Engineer: What surface of the target does the binder cover?

Analyst: A mostly helical patch on a bacterial PIN domain-containing protein. A stretch near the N-terminus and another at the C-terminus together present hydrophobic side chains mixed with charged ones. The structures and effects on binding discussed here are all computed, and none is measured.

Engineer: The target sequence is: MLRLVLDTNVVLDLFHWGNIDAVPIMAALEAGQIQCFADLRTLDELQRVLTYPQLKLTPEMISERYARYSSLIQVVPEGEAPPLPRCKDRDDQKFLELSARSKAHVLVSKDKALLKLKGRTTLEFQIVLPAVASKLIREKNL

The starting minibinder, 75 residues long, is: SREVERLMRELDRLVKRIKSKRLRKKYRKQLDKAIRYYKIFTEALRSPKYLAQFNDYLAHYLKQWIREVREIIAQ

The two are predicted to dock like this:
Amino acid sequence: MLRLVLDTNVVLDLFHWGNIDAVPIMAALEAGQIQCFADLRTLDELQRVLTYPQLKLTPEMISERYARYSSLIQVVPEGEAPPLPRCKDRDDQKFLELSARSKAHVLVSKDKALLKLKGRTTLEFQIVLPAVASKLIREKNL
Amino acid sequence: SREVERLMRELDRLVKRIKSKRLRKKYRKQLDKAIRYYKIFTEALRSPKYLAQFNDYLAHYLKQWIREVREIIAQ
Repeated sequence: MLRLVLDTNVVLDLFHWGNIDAVPIMAALEAGQIQCFADLRTLDELQRVLTYPQLKLTPEMISERYARYSSLIQVVPEGEAPPLPRCKDRDDQKFLELSARSKAHVLVSKDKALLKLKGRTTLEFQIVLPAVASKLIREKNL
Repeated sequence: SREVERLMRELDRLVKRIKSKRLRKKYRKQLDKAIRYYKIFTEALRSPKYLAQFNDYLAHYLKQWIREVREIIAQ
């Protein structure tokens, strides 16, 4: 079963931010065809980002989005991450650490700083765009 | 899914009515991508549950785009 971590902007795409590449991902999560991991740090970031005024979400919508995402993911306990390359955006380091600790196959991201790290020999997971993740889901779920 | 196919046809009709060339091109591109995803995944998926969820989410995007295009046309 494919094991994913989603950065926060990809999580927002699951909830209608105009990126249709998120449709196969969200559908597979709800159908139980893939596993997605989060930890307290990535969930805290999501909860904070959902409050940003430019998203124009009501408190009810924020609560619904967060609750729905939380019901679809597996929470990974805190712990030490193995040695990892440094992401230029220090706020994104937590996604690399989570991906390693959760033994994810794929970190799904649109962030150029994270994507620049793909293919590094110290990573035991791929870093891919949402469209590539959707292709992998199709290929793995037959 | 009958619903997804109906929504794609409805959006196709509405996109042709957009007067702004820039906006018409934007929504044409989005619709074409939705049609491509629909074709690829409905031919490849074997899980009835996954197919149902896929069609539900695709319908949600199409309904939202139809609402947006109707508002553009009304302006």

Each variant is compared with the parent sequence, meaning the best design so far. Is the binder mutation p.Lys33Glu an upgrade?

Analyst: No, it is predicted to be a large downgrade. Lys33, in the binder's second helix, rests against target Ile20 and forms a salt bridge with Asp21. The variant has no reliable bound pose, but glutamate would plausibly replace that attraction with repulsion.

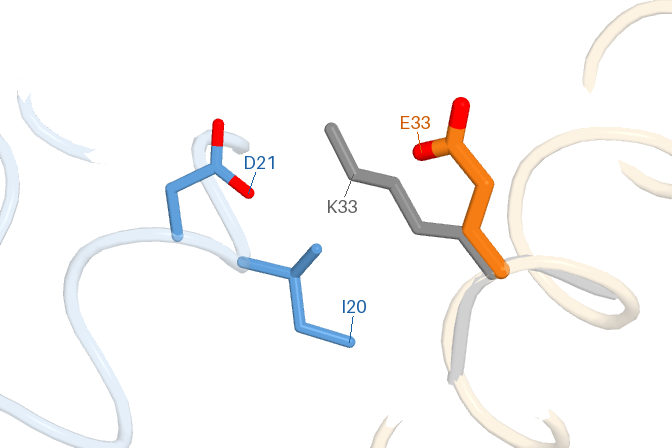
The p.Lys33Glu variant is laid onto the parent's pose beside Ile20 and Asp21, with the old side chain gray, the new one orange and target residues blue. Only one of the repeated predictions is pictured each time, with dashes for its possible hydrogen bonds; the description keeps to bonds found in a majority of the models.

Engineer: Does p.Tyr61His make a better or a worse binder?

Analyst: A worse binder, by prediction. Tyr61, in the binder's third helix, hydrogen-bonds to the backbone of target Asp13 and Asn19 and lies against Gly18, Asn19, Ile20 and Val23. The smaller histidine may be unable to span that patch, though the variant's placement is uncertain.

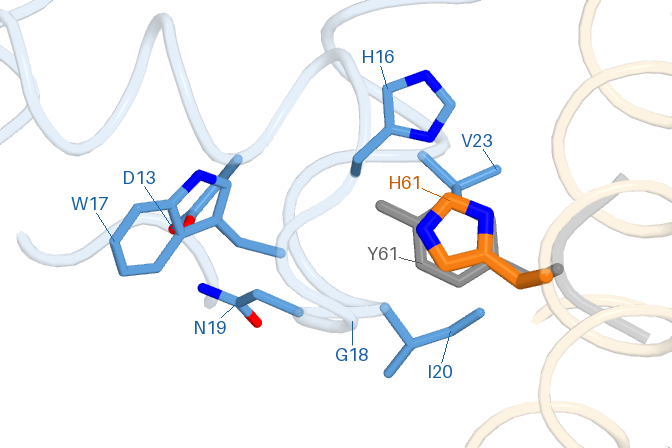
The p.Tyr61His mutation is shown with target residues including Asp13, Asn19, Ile20 and Val23.

Engineer: Would p.Tyr50Trp bind better or worse than the parent sequence?

Analyst: Far worse, the prediction says. Tyr50, in the binder's third helix, contacts target Ala27, Ala28, Ala31, Gln33, Ile137 and Asn141, and hydrogen-bonds to the Pro24 backbone. Tryptophan is bulkier and lacks the hydroxyl, so it may fit poorly between the two target stretches. No dependable pose emerges to confirm this.

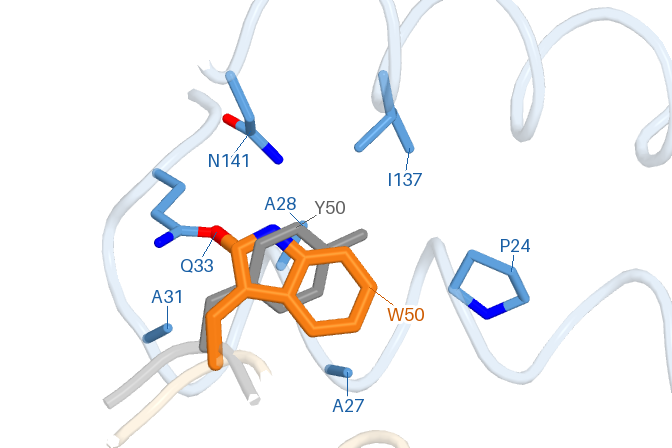
The p.Tyr50Trp mutation is shown near target Pro24, Ala27, Ala28, Ala31 and Ile137.

Engineer: Is p.Leu58Pro an upgrade?

Analyst: No, a steep predicted downgrade. Binder Leu58 touches target Ile20 from within the third helix. Proline lacks the backbone hydrogen-bond donor a helix needs, so it probably disturbs neighbouring contacts too. The variant cannot be placed with confidence.

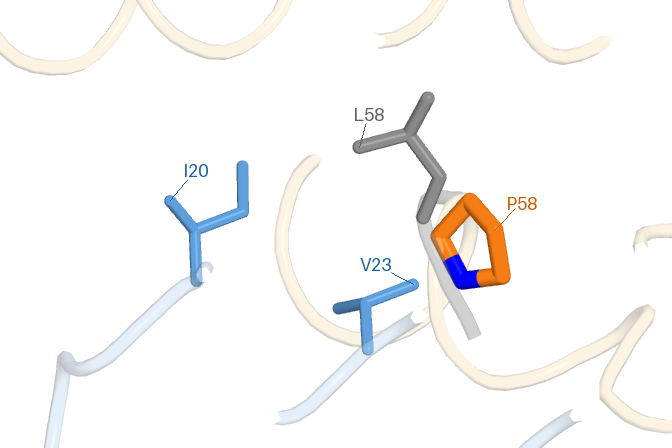
The p.Leu58Pro variant is laid onto the parent's pose beside target Ile20 and Val23.

Engineer: Does p.Lys33Arg give a better or a worse binder?

Analyst: A much worse binder is expected. Arginine keeps the positive charge that pairs with target Asp21, so charge alone seems insufficient. Its broader tip may sit badly beside Ile20, but without a trustworthy pose the cause stays open.

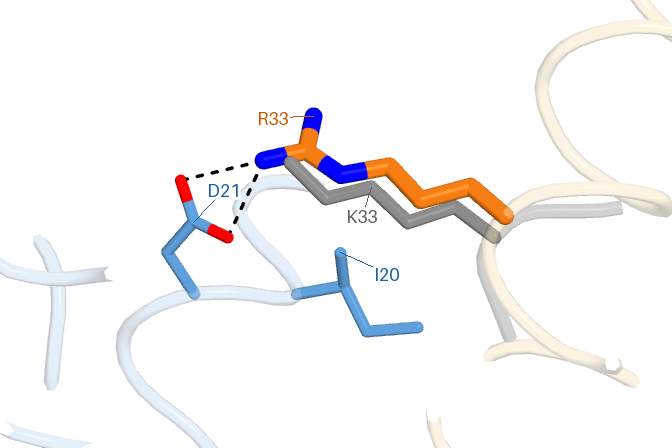
The p.Lys33Arg mutation is shown with target Ile20 and Asp21.

Engineer: Would p.Ile40Glu bind better or worse than the parent sequence?

Analyst: Better, as modelled, and it becomes the parent sequence. Ile40, in the binder's second helix, simply leans on target Arg138. Glutamate keeps that contact and adds a salt bridge, which likely explains the gain.

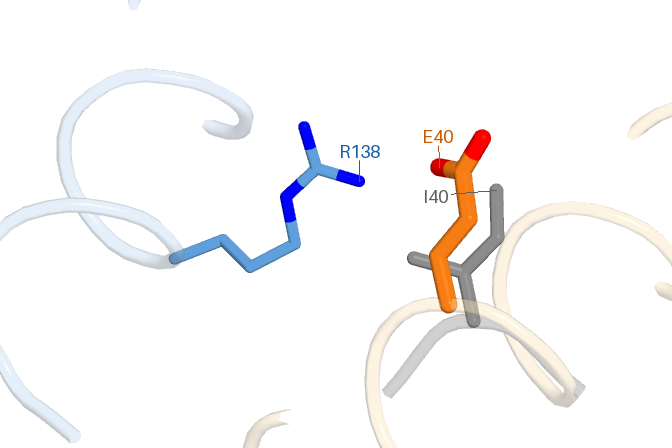
The p.Ile40Glu mutation is shown with target Arg138.

Engineer: Is p.Tyr37Trp an upgrade?

Analyst: No, a predicted downgrade. At this second-helix position, both rings touch target Ile20 and hydrogen-bond to Asp21. Tryptophan gives up packing against Asp21 and Pro24 and reaches Ala131, Ser134 and Lys135 instead, while binder Tyr61 trades target Trp17 for His16. The new contacts apparently do not repay the losses.

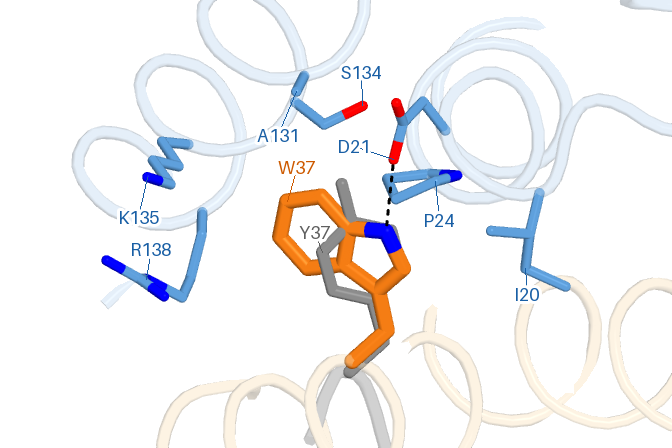
The p.Tyr37Trp mutation is shown near target Ile20, Asp21, Pro24, Ala131, Ser134 and Lys135.

Engineer: Does p.Trp65Lys make the binder better or worse?

Analyst: Far better, by prediction, and it is carried forward. Trp65, in the binder's third helix, meets target Ile20 and hydrogen-bonds to the Trp17 backbone. Lysine only grazes Trp17 and Gly18. Binder Phe41 gains target Ser134, while binder Tyr61 loses its Val23 contact and Asn19 hydrogen bond. These changes do not explain so large a gain.

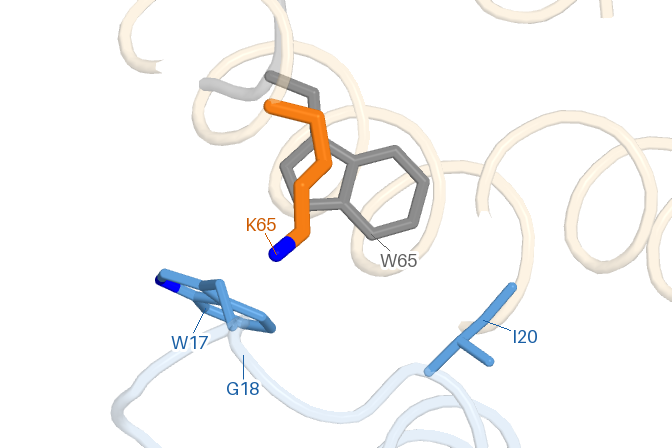
The p.Trp65Lys mutation is shown with target Trp17, Gly18 and Ile20.

Engineer: Would p.His60Leu bind better or worse than the parent sequence?

Analyst: Neither; predicted binding is about the same, so the parent sequence stays. Either side chain lies against target Trp17 from the third helix, suggesting that this contact tolerates both a polar ring and an aliphatic group. Binder Gln53 also picks up target Ala31, without evident benefit.

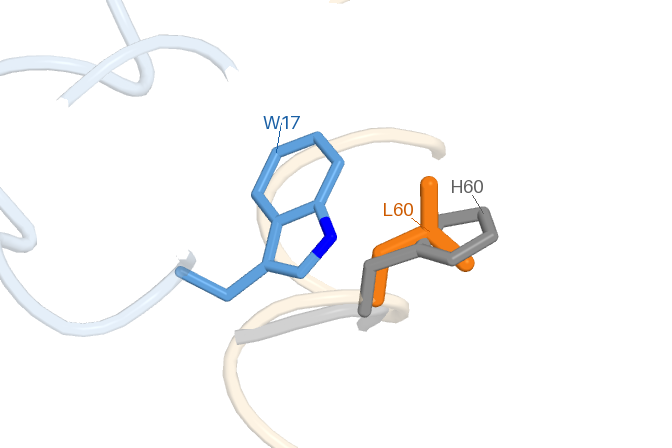
The p.His60Leu mutation is shown with target Trp17.

Engineer: Is p.Tyr50Phe together with p.Phe54Pro an upgrade?

Analyst: No, a large computed downgrade, with no reliable pose. Phenylalanine lacks the hydroxyl that binder Tyr50 offers the target's Pro24 backbone. Proline removes the Phe54 ring from target Val23 and Pro24 and may distort the third helix. The two effects cannot be separated.

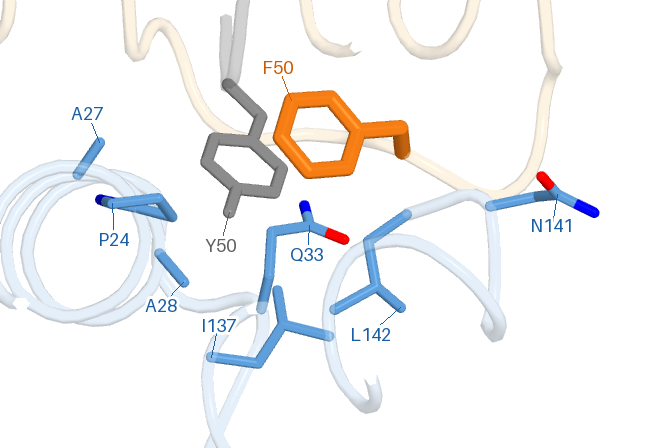
The p.Tyr50Phe mutation is shown near target Pro24, Ala27, Ala28 and Ile137, with the variant laid onto the parent's pose.

Engineer: Does p.Phe41Met make a better or a worse binder?

Analyst: A worse one, as modelled. Phe41, in the binder's second helix, touches target Pro24, Ser134 and Arg138. Methionine loses Ser134, and binder Ser47 and Tyr50 let go of target Leu142, although binder Arg46 gains it. A rigid ring may fill this space better than a flexible chain.

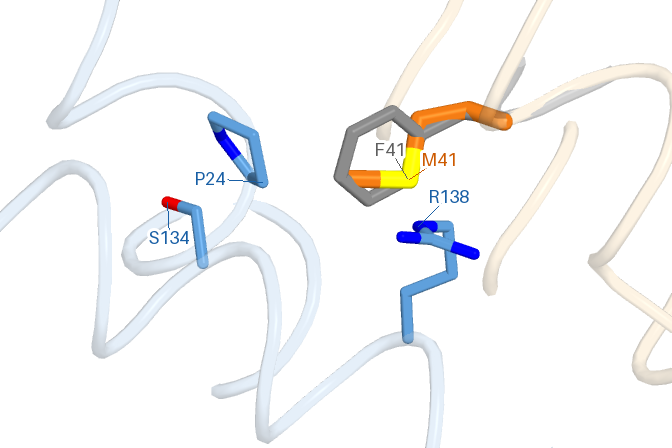
The p.Phe41Met mutation is shown with target Pro24, Ser134 and Arg138.

Engineer: Would p.Tyr50Thr with p.Tyr57Asp bind better or worse than the parent sequence?

Analyst: Worse, by prediction. Threonine gives up Tyr50's broad footprint, touching only target Leu142 and hydrogen-bonding to its backbone. Further along the third helix, binder Tyr57 contacts target Trp17, Met26, Ala27 and Glu30, with hydrogen bonds to Glu30 and Arg68. Aspartate keeps only Trp17 and brings negative charge near Glu30. Either mutation could be responsible.

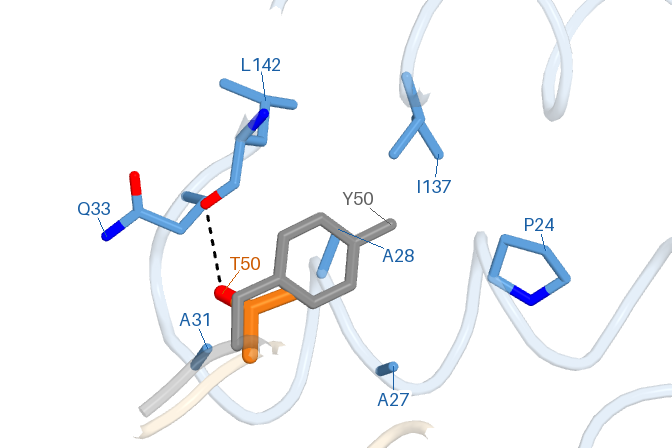
The p.Tyr50Thr mutation is shown near target Pro24, Ala27, Ala31, Ile137 and Leu142.

Engineer: Is p.Leu45Ala an upgrade?

Analyst: Yes, a predicted upgrade, and it joins the parent sequence. In the loop between the binder's second and third helices, either residue only brushes target Leu142. Elsewhere, binder Tyr50, Tyr57 and Leu58 lose contacts with target Ile137, Arg68 and Ile20, respectively, so the interface offers no clear explanation.

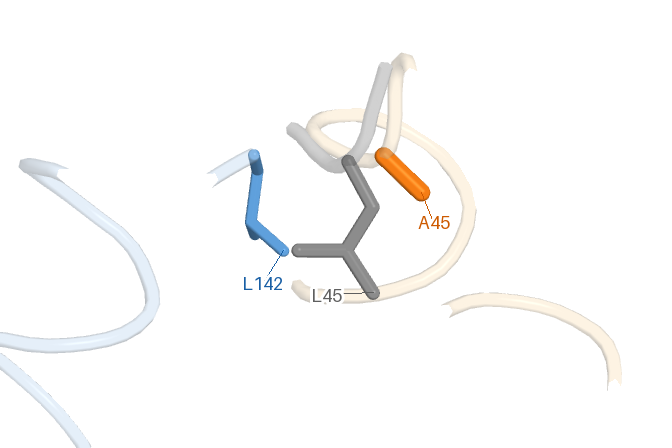
The p.Leu45Ala mutation is shown with target Leu142.

Engineer: Do p.Lys33Ala and p.Arg46Ile together make a better or a worse binder?

Analyst: A worse binder is predicted. Alanine loses the salt bridge to target Asp21 and hardly reaches Ile20, while isoleucine preserves the binder loop's contact with target Leu142. The missing lysine is a plausible cause, given the other variants at position 33, but this pair does not isolate it.

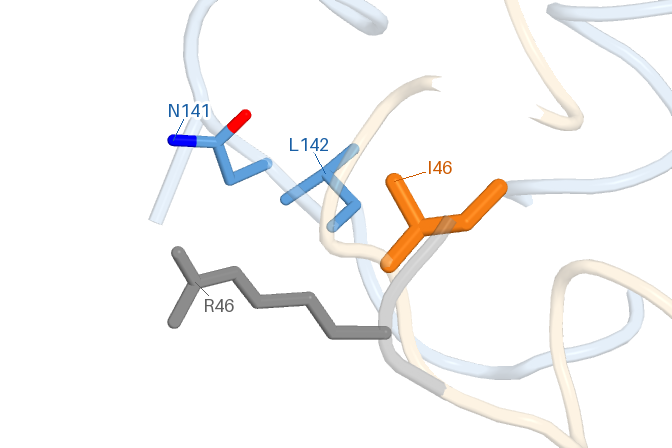
The p.Arg46Ile mutation is shown with target Asn141 and Leu142.

Engineer: Would p.Phe41Glu bind better or worse than the parent sequence?

Analyst: Worse, as computed. Glutamate forms a salt bridge with target Arg138 but sacrifices the ring's packing, and binder Tyr50 loses its hydrogen bond to target Pro24 and its Ala31 contact. As with methionine, the inference is that this position benefits from phenylalanine's shape.

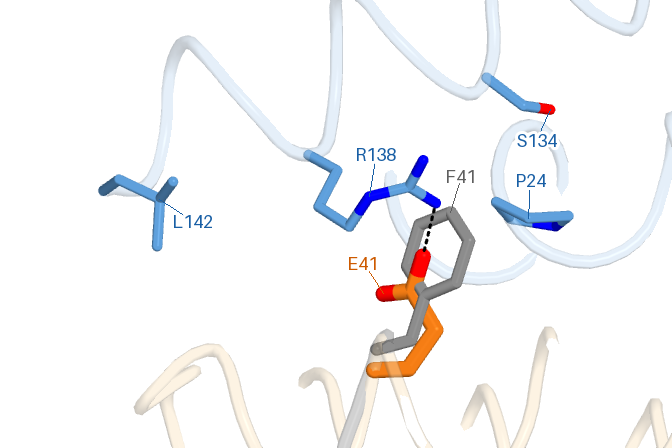
The p.Phe41Glu mutation is shown with target Pro24, Ser134, Arg138 and Leu142.

Engineer: Is p.Asp56Lys combined with p.His60Leu an upgrade?

Analyst: Yes, a predicted upgrade, and both are kept. Position 56, in the binder's third helix, makes no lasting target contact before or after, and Leu60 meets target Trp17 as histidine does. Binder Ser47 gains a hydrogen bond to target Gln33, while binder Tyr50 and Gln53 pick up Ile137 and Ala31. Leu60 alone makes little difference in an earlier parent sequence, which hints at a role for the charge reversal, but Lys56 never appears alone.

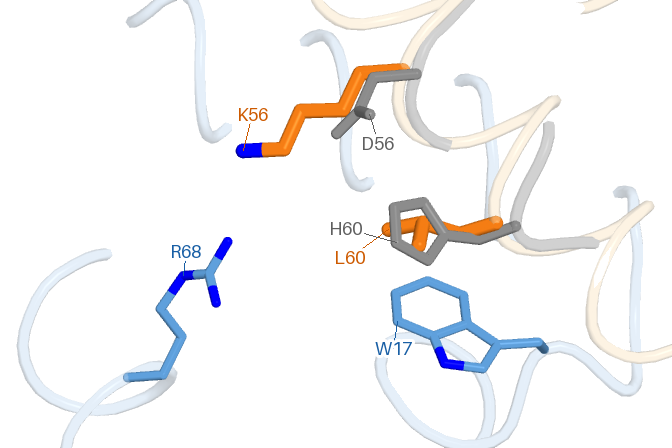
The p.His60Leu and p.Asp56Lys mutations are shown with target Trp17 and Arg68.

Engineer: Which design is best overall?

Analyst: The one carrying p.Ile40Glu, p.Leu45Ala, p.Asp56Lys, p.His60Leu and p.Trp65Lys. It is predicted to bind far better than the start, with a confidently modelled interface.

Its sequence is: SREVERLMRELDRLVKRIKSKRLRKKYRKQLDKAIRYYKEFTEAARSPKYLAQFNKYLALYLKQKIREVREIIAQ

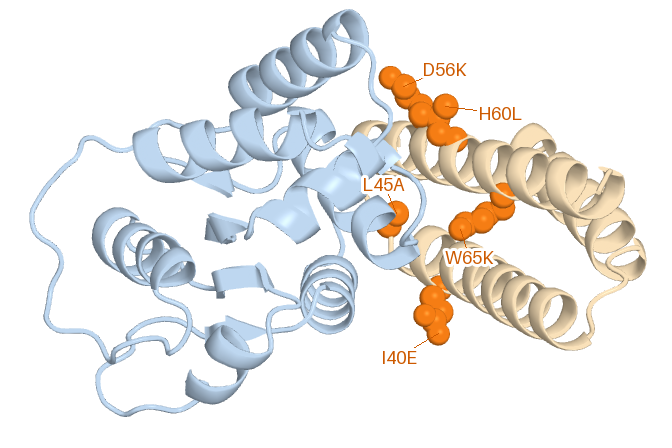
The whole final complex is shown with the target pale blue, the binder pale orange and side chains that differ from the start as orange spheres.

Engineer: What does this target want from a binder?

Analyst: The predictions favor an aromatic face on intact helices: binder Tyr37 and Tyr61 around target Ile20, Phe41 and Phe54 against target Pro24, Tyr50 over the target's alanine patch, and Tyr57 reaching target Glu30. They also favor specific charge pairs, with binder Lys33 opposite Asp21 and binder Glu40 opposite Arg138. For less clear reasons, they prefer Lys65, Ala45 and the combination of Lys56 with Leu60 in the binder.

They argue against proline in the third helix, tryptophan at binder positions 37, 50 or 65, histidine at 61, replacing Lys33 even with arginine, and giving up the Phe41 ring for a flexible chain or a salt bridge.